Side-chain changes in a nanobody designed against a phage late-transcription coactivator

The surface of the phage late-transcription coactivator covered by the starting nanobody was largely helical, with a patch of aliphatic side chains bordered by glutamates. All structures and changes in binding described here were computational predictions, and none was checked by measurement.

Target sequence: MNSKEFSLIIEDIVKRHKDMSYVDAIVKYCEENTIEVETTARLITKQLKEKIQHQSAQLNLLKGGKPGVLP

Starting nanobody sequence: QVKLEESGGGLVQAGGSLRLSCAASERTYGNLINAWFRQAPGAEREFVAVINRLYLDTYYADSVKGRFTISRDNAKVTVYLQMNNLKREDTAVYFCAVGRNYRISTRPEDYDYWGQGTQVTVSS

Numbering is sequential along each chain. Target residues are labelled as such, and all others belong to the binder.

At the start, Leu32 in CDR1 and Leu54 and Tyr55 in CDR2 covered the aliphatic patch of target Ile26, Val27, Val37 and Ile44. Arg27 formed a salt bridge with target Glu36, while Arg53 and framework Arg72 paired with target Glu38. Tyr29 lay against target Cys30 and Glu31, and CDR3 engaged through Tyr102.

Trial 1 put phenylalanine in place of Gly30, alanine in place of Ser105 and isoleucine in place of Asp110. Predicted affinity went down. Gly30 had only grazed target Val27, and the two CDR3 residues had no stable contacts. The variant could not be placed reliably on the target, leaving the loss unexplained.

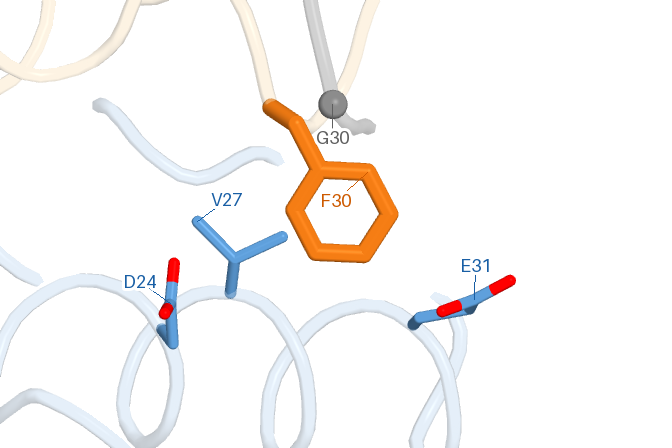
Phenylalanine (orange) in place of Gly30 (gray), with target Asp24, Val27 and Glu31 (blue). These views use one predicted model apiece and draw its polar contacts as dashes; the description keeps to bonds found in a majority of the models.

Trial 2 combined tyrosine in place of Arg53, valine in place of Leu54, lysine in place of Leu56 and tyrosine in place of Arg103. The interface was predicted to weaken, and no dependable complex emerged. Arg53 and Leu56 had both contacted target Glu38, and Leu54 had rested on target Ile26, Val37 and Ile44. Losing a salt bridge and shortening a hydrophobic side chain were plausible causes.

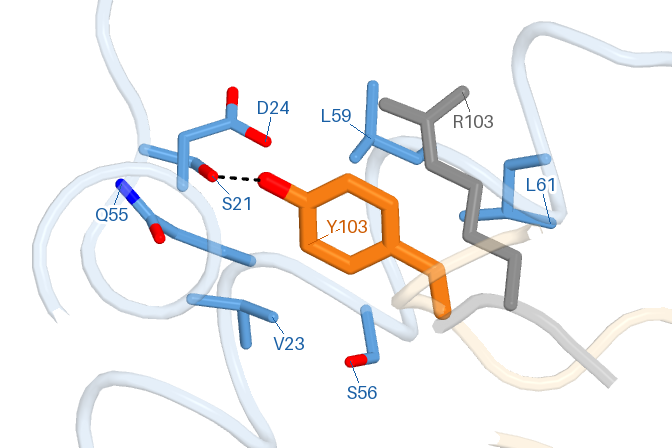
Tyrosine in place of Arg103, with target Val23, Ser56 and Leu59.

Trial 3 introduced phenylalanine in place of Gly30, valine in place of Tyr59, glutamine in place of Arg107 and glycine in place of Asp110. Modelled binding declined, and the binder's position became uncertain. None of the replaced residues had made more than a marginal contact. Phe30 was shared with trial 1, but was not isolated in either.

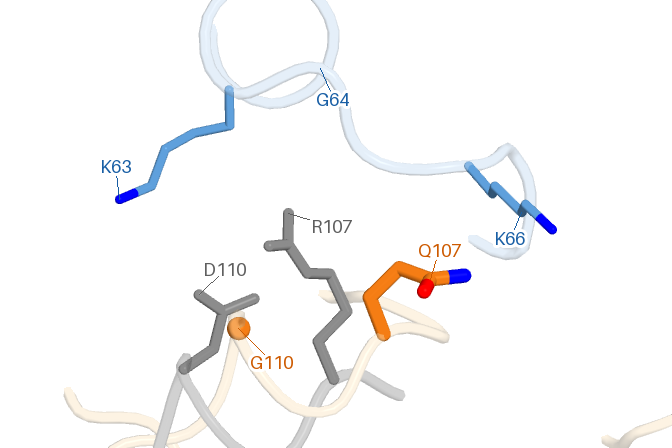
Glutamine in place of Arg107 and glycine in place of Asp110, with target Lys63, Gly64 and Lys66.

Trial 4, with lysine in place of Tyr55 and serine in place of Arg107, was flagged for a predicted loss of affinity. Tyr55 had leaned on target Ile44 and Lys49, whereas Arg107 had no lasting partner. No reliable structure resulted, but a positive charge probably sat poorly between a hydrophobic residue and another lysine.

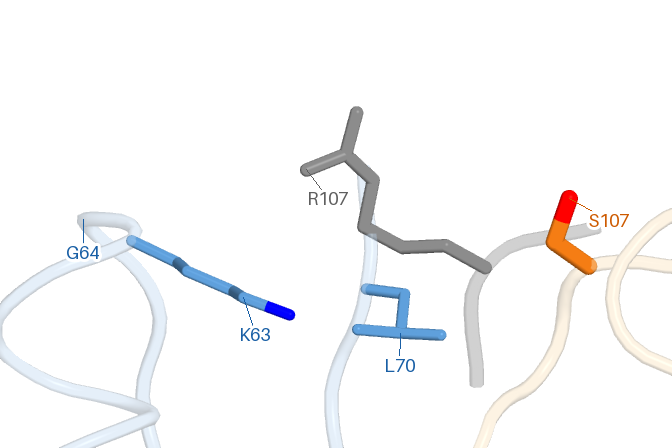
Serine in place of Arg107, with target Lys63, Gly64 and Leu70.

Trial 5 used lysine in place of Leu32 and isoleucine in place of Arg53. Predicted affinity fell, with no well-defined binding mode. The mutations put a charge where leucine had covered target Val27 and Val37 and removed the charge paired with target Glu38. Either could have been costly.

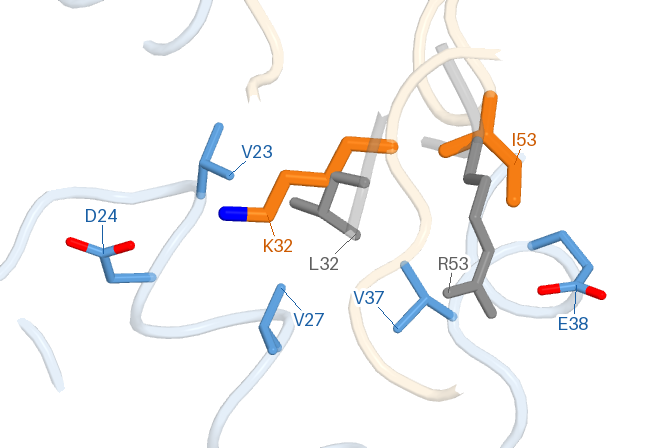
Lysine in place of Leu32 and isoleucine in place of Arg53, with target Val27, Val37 and Glu38.

Trial 6 put isoleucine in place of Leu32, leucine in place of Arg53 and serine in place of Asp57. The computed interface became weaker and its geometry uncertain. Position 32 stayed hydrophobic, and Asp57 had no stable contact. The likeliest cause was therefore the missing salt bridge to target Glu38, although isoleucine's different branching may also have mattered.

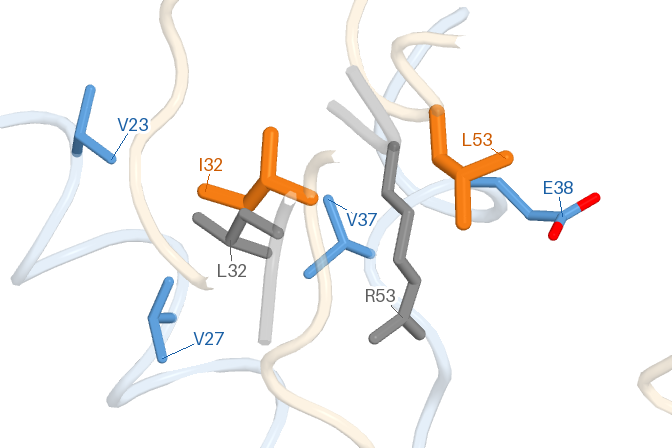
Isoleucine in place of Leu32 and leucine in place of Arg53, with target Val27, Val37 and Glu38.

In trial 7, phenylalanine in place of Tyr55 and aspartate in place of Tyr102 were introduced into the still unchanged starting sequence. Predicted binding improved, and the variant became the parent sequence. Phe55 kept the contacts with target Ile44 and Lys49 and added target Ile52, suggesting that a ring without a hydroxyl suited this largely nonpolar site. Tyr102 had contacted target Val23 and Ile52 and hydrogen-bonded to target Ser56, whereas Asp102 only brushed target Lys63. The contacts thus pointed to Phe55, though the mutations were not separated.

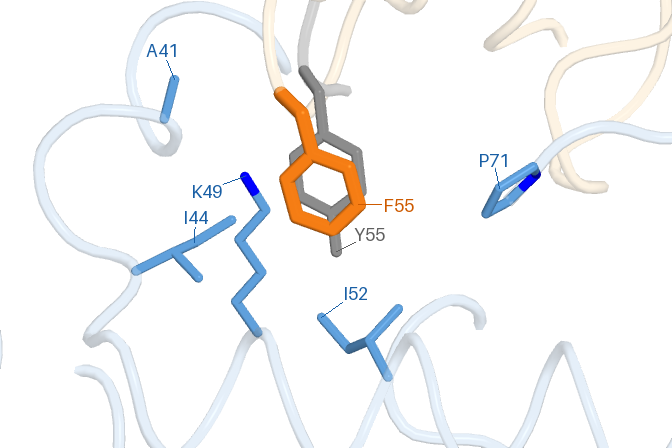
Phenylalanine in place of Tyr55, with target Ile44, Lys49 and Ile52.

Trial 8, with tryptophan in place of Leu32, threonine in place of Leu54 and glutamine in place of Asp102, registered a large predicted loss of affinity. No trustworthy complex was obtained. Both leucines had covered the aliphatic patch, where tryptophan may have been too bulky for target Val27 and Val37, and threonine too small and polar for target Ile26 and Ile44.

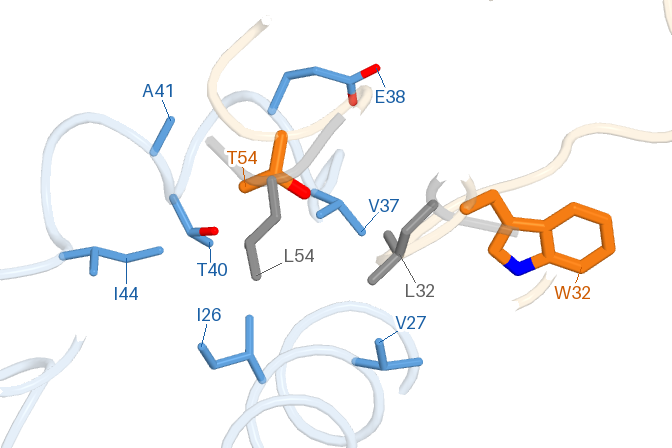
Tryptophan in place of Leu32 and threonine in place of Leu54, superimposed on the earlier design's pose, with target Ile26, Val27, Val37 and Ile44.

Trial 9 tested tyrosine in place of Gly30 and arginine in place of Thr106. Predicted affinity decreased. Tyr30 settled against target Val27 and hydrogen-bonded to target Glu31. Arg106 kept threonine's backbone-to-backbone hydrogen bond with target Gly68, but exchanged a further hydrogen bond there for packing. These mostly added contacts did not explain the decrease.

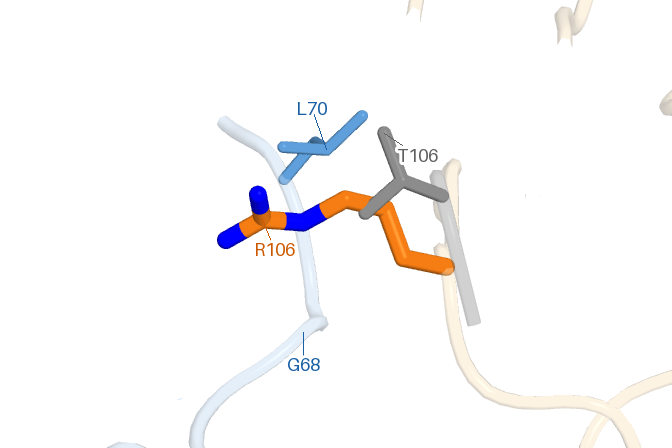
Arginine in place of Thr106, with target Gly68 and Leu70.

Trial 10 combined tryptophan in place of Phe55, glutamate in place of Leu56, isoleucine in place of Arg103 and valine in place of Ser105. The interface was predicted to be weaker. Trp55 reached the same partners as phenylalanine, but Glu56 lost leucine's packing against target Glu38 and Ala41, perhaps through charge repulsion. Ile103 lost arginine's contact with target Val69, and Val105 had no stable partner. Although Tyr59 gained target Pro71, Leu54 left target Ile26, and positions 103 and 104 both lost hydrogen bonds to the backbone of target Leu70, suggesting that CDR2 and CDR3 had both loosened.

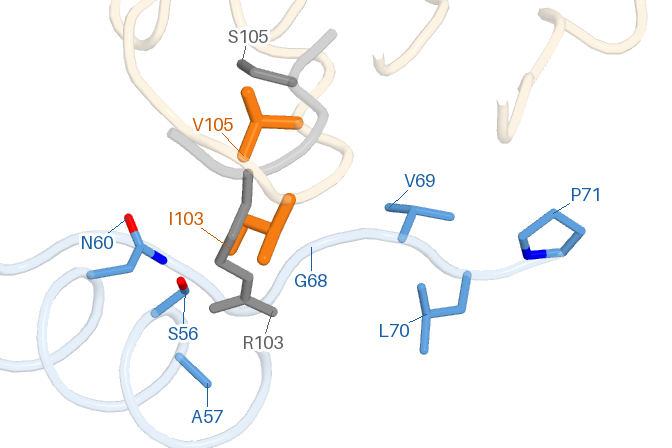
Isoleucine in place of Arg103 and valine in place of Ser105, with target Ser56, Asn60, Val69 and Leu70.

Trial 11 introduced tyrosine in place of Gly30, serine in place of Asn52, leucine in place of Arg103 and lysine in place of Ile104. Modelled binding improved, and all four mutations entered the parent sequence. Leu103 lay along a helix at target Ser56 and Asn60, giving up arginine's hold on the target's C-terminal tail. Lys104 still rested on target Leu70 but hydrogen-bonded to the backbone of target Pro71 instead. Tyr30 covered target Val27, Phe55 gained target Gln53, and position 52 remained without a partner. A better fit of CDR3 to helix and tail may have contributed.

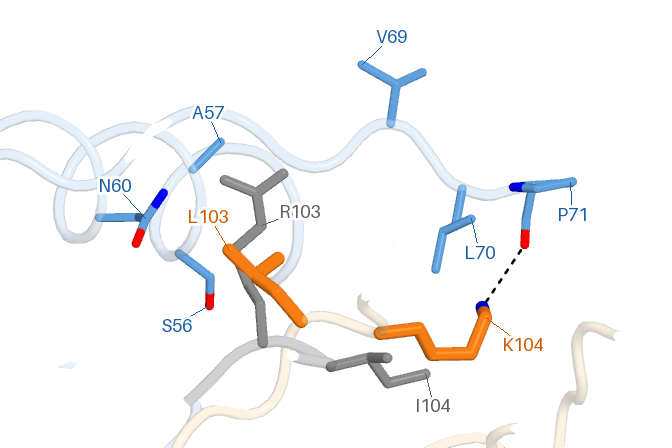
Leucine in place of Arg103 and lysine in place of Ile104, with target Ser56, Asn60, Leu70 and Pro71.

Trial 12, with lysine in place of Arg27, asparagine in place of Leu54 and tyrosine in place of Lys104, was flagged for a large predicted loss of affinity. The binder could not be positioned reliably. Lys27 retained the charge needed by target Glu36, but Tyr104 replaced a partner of the tail, and Asn54 offered an amide where leucine had met target Val23, Ile26 and Val37. As in trial 8, polarity at position 54 was a likely liability.

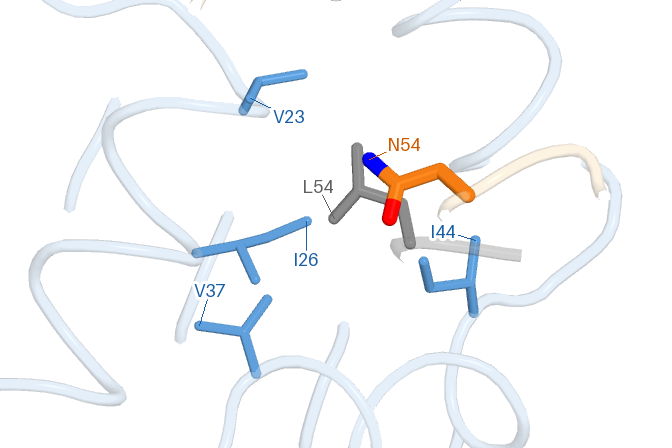
Asparagine in place of Leu54, with target Val23, Ile26, Val37 and Ile44.

Trial 13 put glutamate in place of Arg53, threonine in place of Asp102 and phenylalanine in place of Leu103. Predicted affinity dropped sharply. Arg53 had bridged target Glu36 and Glu38, and Glu53 brought a negative charge close to both, probably turning attraction into repulsion. Asp102, which by now touched target Val23 and hydrogen-bonded to target Ser56, gave way to a threonine that did neither. Phe103 traded target Asn60 for target Gln53, which Phe55 lost.

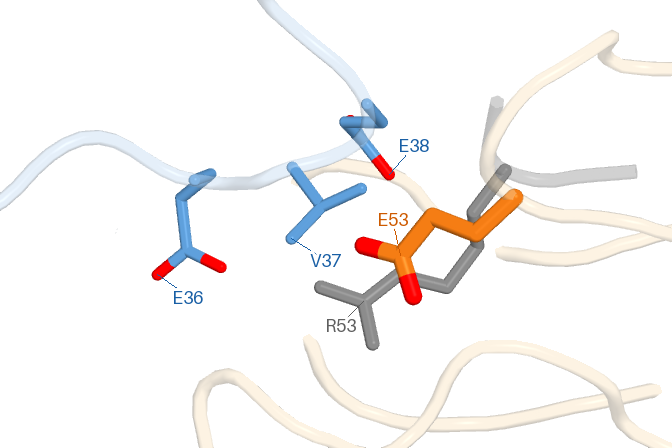
Glutamate in place of Arg53, with target Glu36, Val37 and Glu38.

Trial 14 used lysine in place of Phe55, proline in place of Leu56 and glutamate in place of Asp102. The computed interface became much weaker, with no dependable geometry. Lysine at position 55 again accompanied a loss, consistent with the nonpolar character of target Ile44 and Ile52. Proline may also have distorted CDR2, and the longer glutamate may have missed the hydrogen bond to target Ser56.

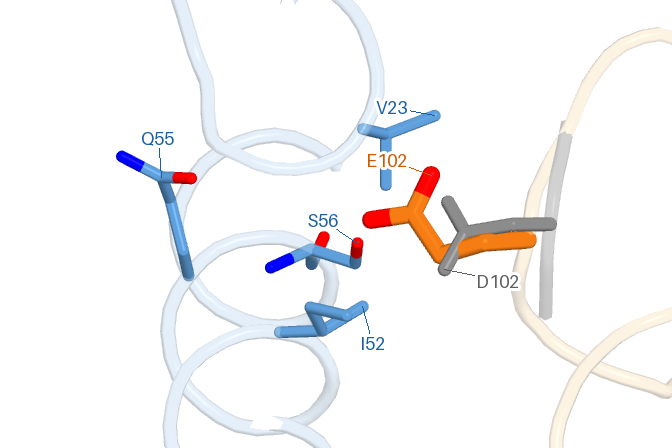
Glutamate in place of Asp102, superimposed on the earlier design's pose, with target Val23, Ile52 and Ser56.

Trial 15 introduced tyrosine in place of Phe55, arginine in place of Leu103 and asparagine in place of Ser105. Predicted binding declined steeply. Tyr55 lost target Ile52 and Gln53, mirroring trial 7 and supporting the inference that the hydroxyl was unfavorable. Arg103 exchanged contact with target Asn60 for a hydrogen bond to the backbone of target Gly68, and position 105 remained disengaged.

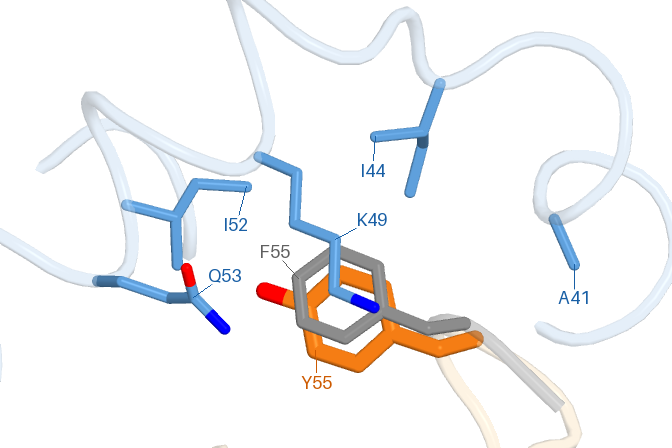
Tyrosine in place of Phe55, with target Ile44, Lys49, Ile52 and Gln53.

Trial 16 combined leucine in place of Asn31, valine in place of Arg53, arginine in place of Leu103 and glycine in place of Lys104. The prediction signalled a large loss of affinity. Val53 still touched target Glu38 but formed neither salt bridge. Positions 103 and 104 shifted toward target Lys63, abandoning target Ser56, Leu70 and Pro71. Leu31 found no partner, Tyr30 left target Val27, and Leu54 left target Ile26. New contacts from Tyr29 and Asn101 apparently did not compensate.

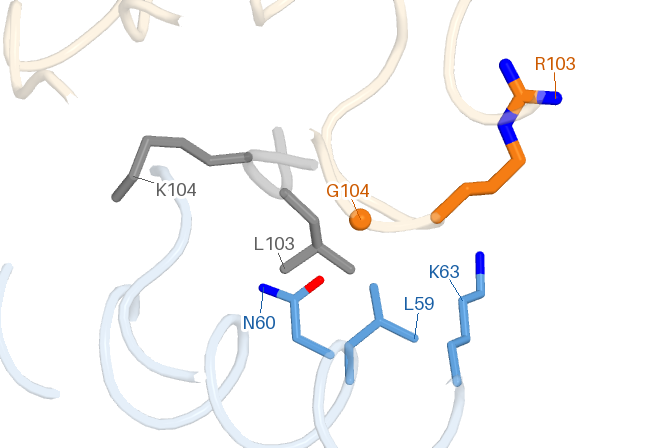
Arginine in place of Leu103 and glycine in place of Lys104, with the earlier binder superimposed on the new pose, and target Leu59, Asn60 and Lys63.

Trial 17 tested serine in place of Asn101, arginine in place of Thr106 and glycine in place of Asp110. Predicted affinity rose, and the variant became the parent sequence. Where Thr106 had only skimmed target Leu70, Arg106 lay against it and formed a backbone-to-backbone hydrogen bond with target Gly68. Ser105 bonded to the backbone of target Pro67, and framework Phe47 reached target Leu70. Ser101 had no partner and Gly110 grazed target Lys66, while Arg72 and Arg107 lost some packing. A broader hold on the tail probably helped, but Arg106 and Gly110 had each appeared in a poorer variant, so any benefit seemed to depend on context.

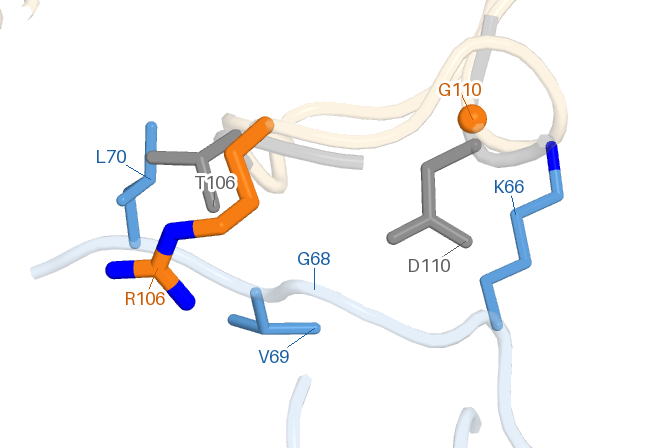
Arginine in place of Thr106 and glycine in place of Asp110, with target Lys66, Gly68 and Leu70.

Trial 18 put asparagine in place of Tyr29, leucine in place of Tyr59, tyrosine in place of Lys104 and leucine in place of Ser105. The interface was predicted to weaken greatly. Asn29 replaced ring packing against target Cys30 and Glu31 with hydrogen bonds to target Glu31 and the backbone of target Ile35 and Val37. Positions 59 and 104 both released target Leu70 and Pro71, Phe47 also disengaged, and Leu105 touched target Pro71 but lost the bond to target Pro67. Loosening of the tail probably outweighed the additions, which included a salt bridge from Arg100 to target Asp24.

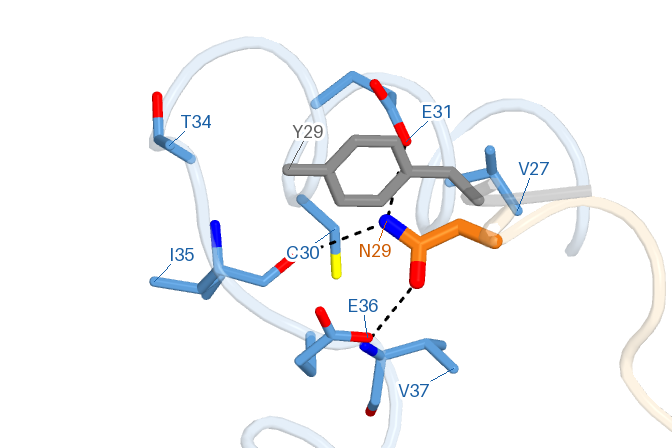
Asparagine in place of Tyr29, with target Cys30, Glu31, Ile35 and Val37.

The best design overall came from trial 17 and accumulated the mutations of trials 7, 11 and 17. It was predicted to bind far better than the starting nanobody, and its interface was modelled with confidence.

Final nanobody sequence: QVKLEESGGGLVQAGGSLRLSCAASERTYYNLINAWFRQAPGAEREFVAVISRLFLDTYYADSVKGRFTISRDNAKVTVYLQMNNLKREDTAVYFCAVGRSDLKSRRPEGYDYWGQGTQVTVSS

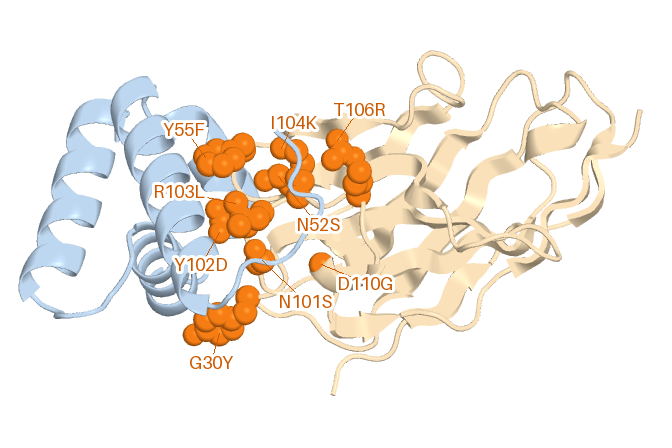
The final complex, with the target in pale blue, the binder in pale orange and side chains that differ from the start as orange spheres.

Although every trial changed several positions, the predictions favored a recognizable pattern. The aliphatic patch was best covered by nonpolar side chains: Leu32 on target Val27 and Val37, Leu54 on target Ile26 and Ile44, and Phe55 reaching target Ile52, with Tyr29, Tyr30 and Leu56 alongside. Target Glu36 and Glu38 called for positive charge, supplied by Arg53 together with Arg27 and Arg72. In CDR3, the favored arrangement had Asp102 hydrogen-bonding to target Ser56, Leu103 lying along that helix, and Lys104, Ser105 and Arg106 bonding to the tail's backbone, while the rings of Phe47 and Tyr59 covered target Leu70. The predictions argued against neutral or acidic residues at 53, smaller or polar ones at 54, charge or bulk at 32, lysine or tyrosine at 55, and combinations that released the tail.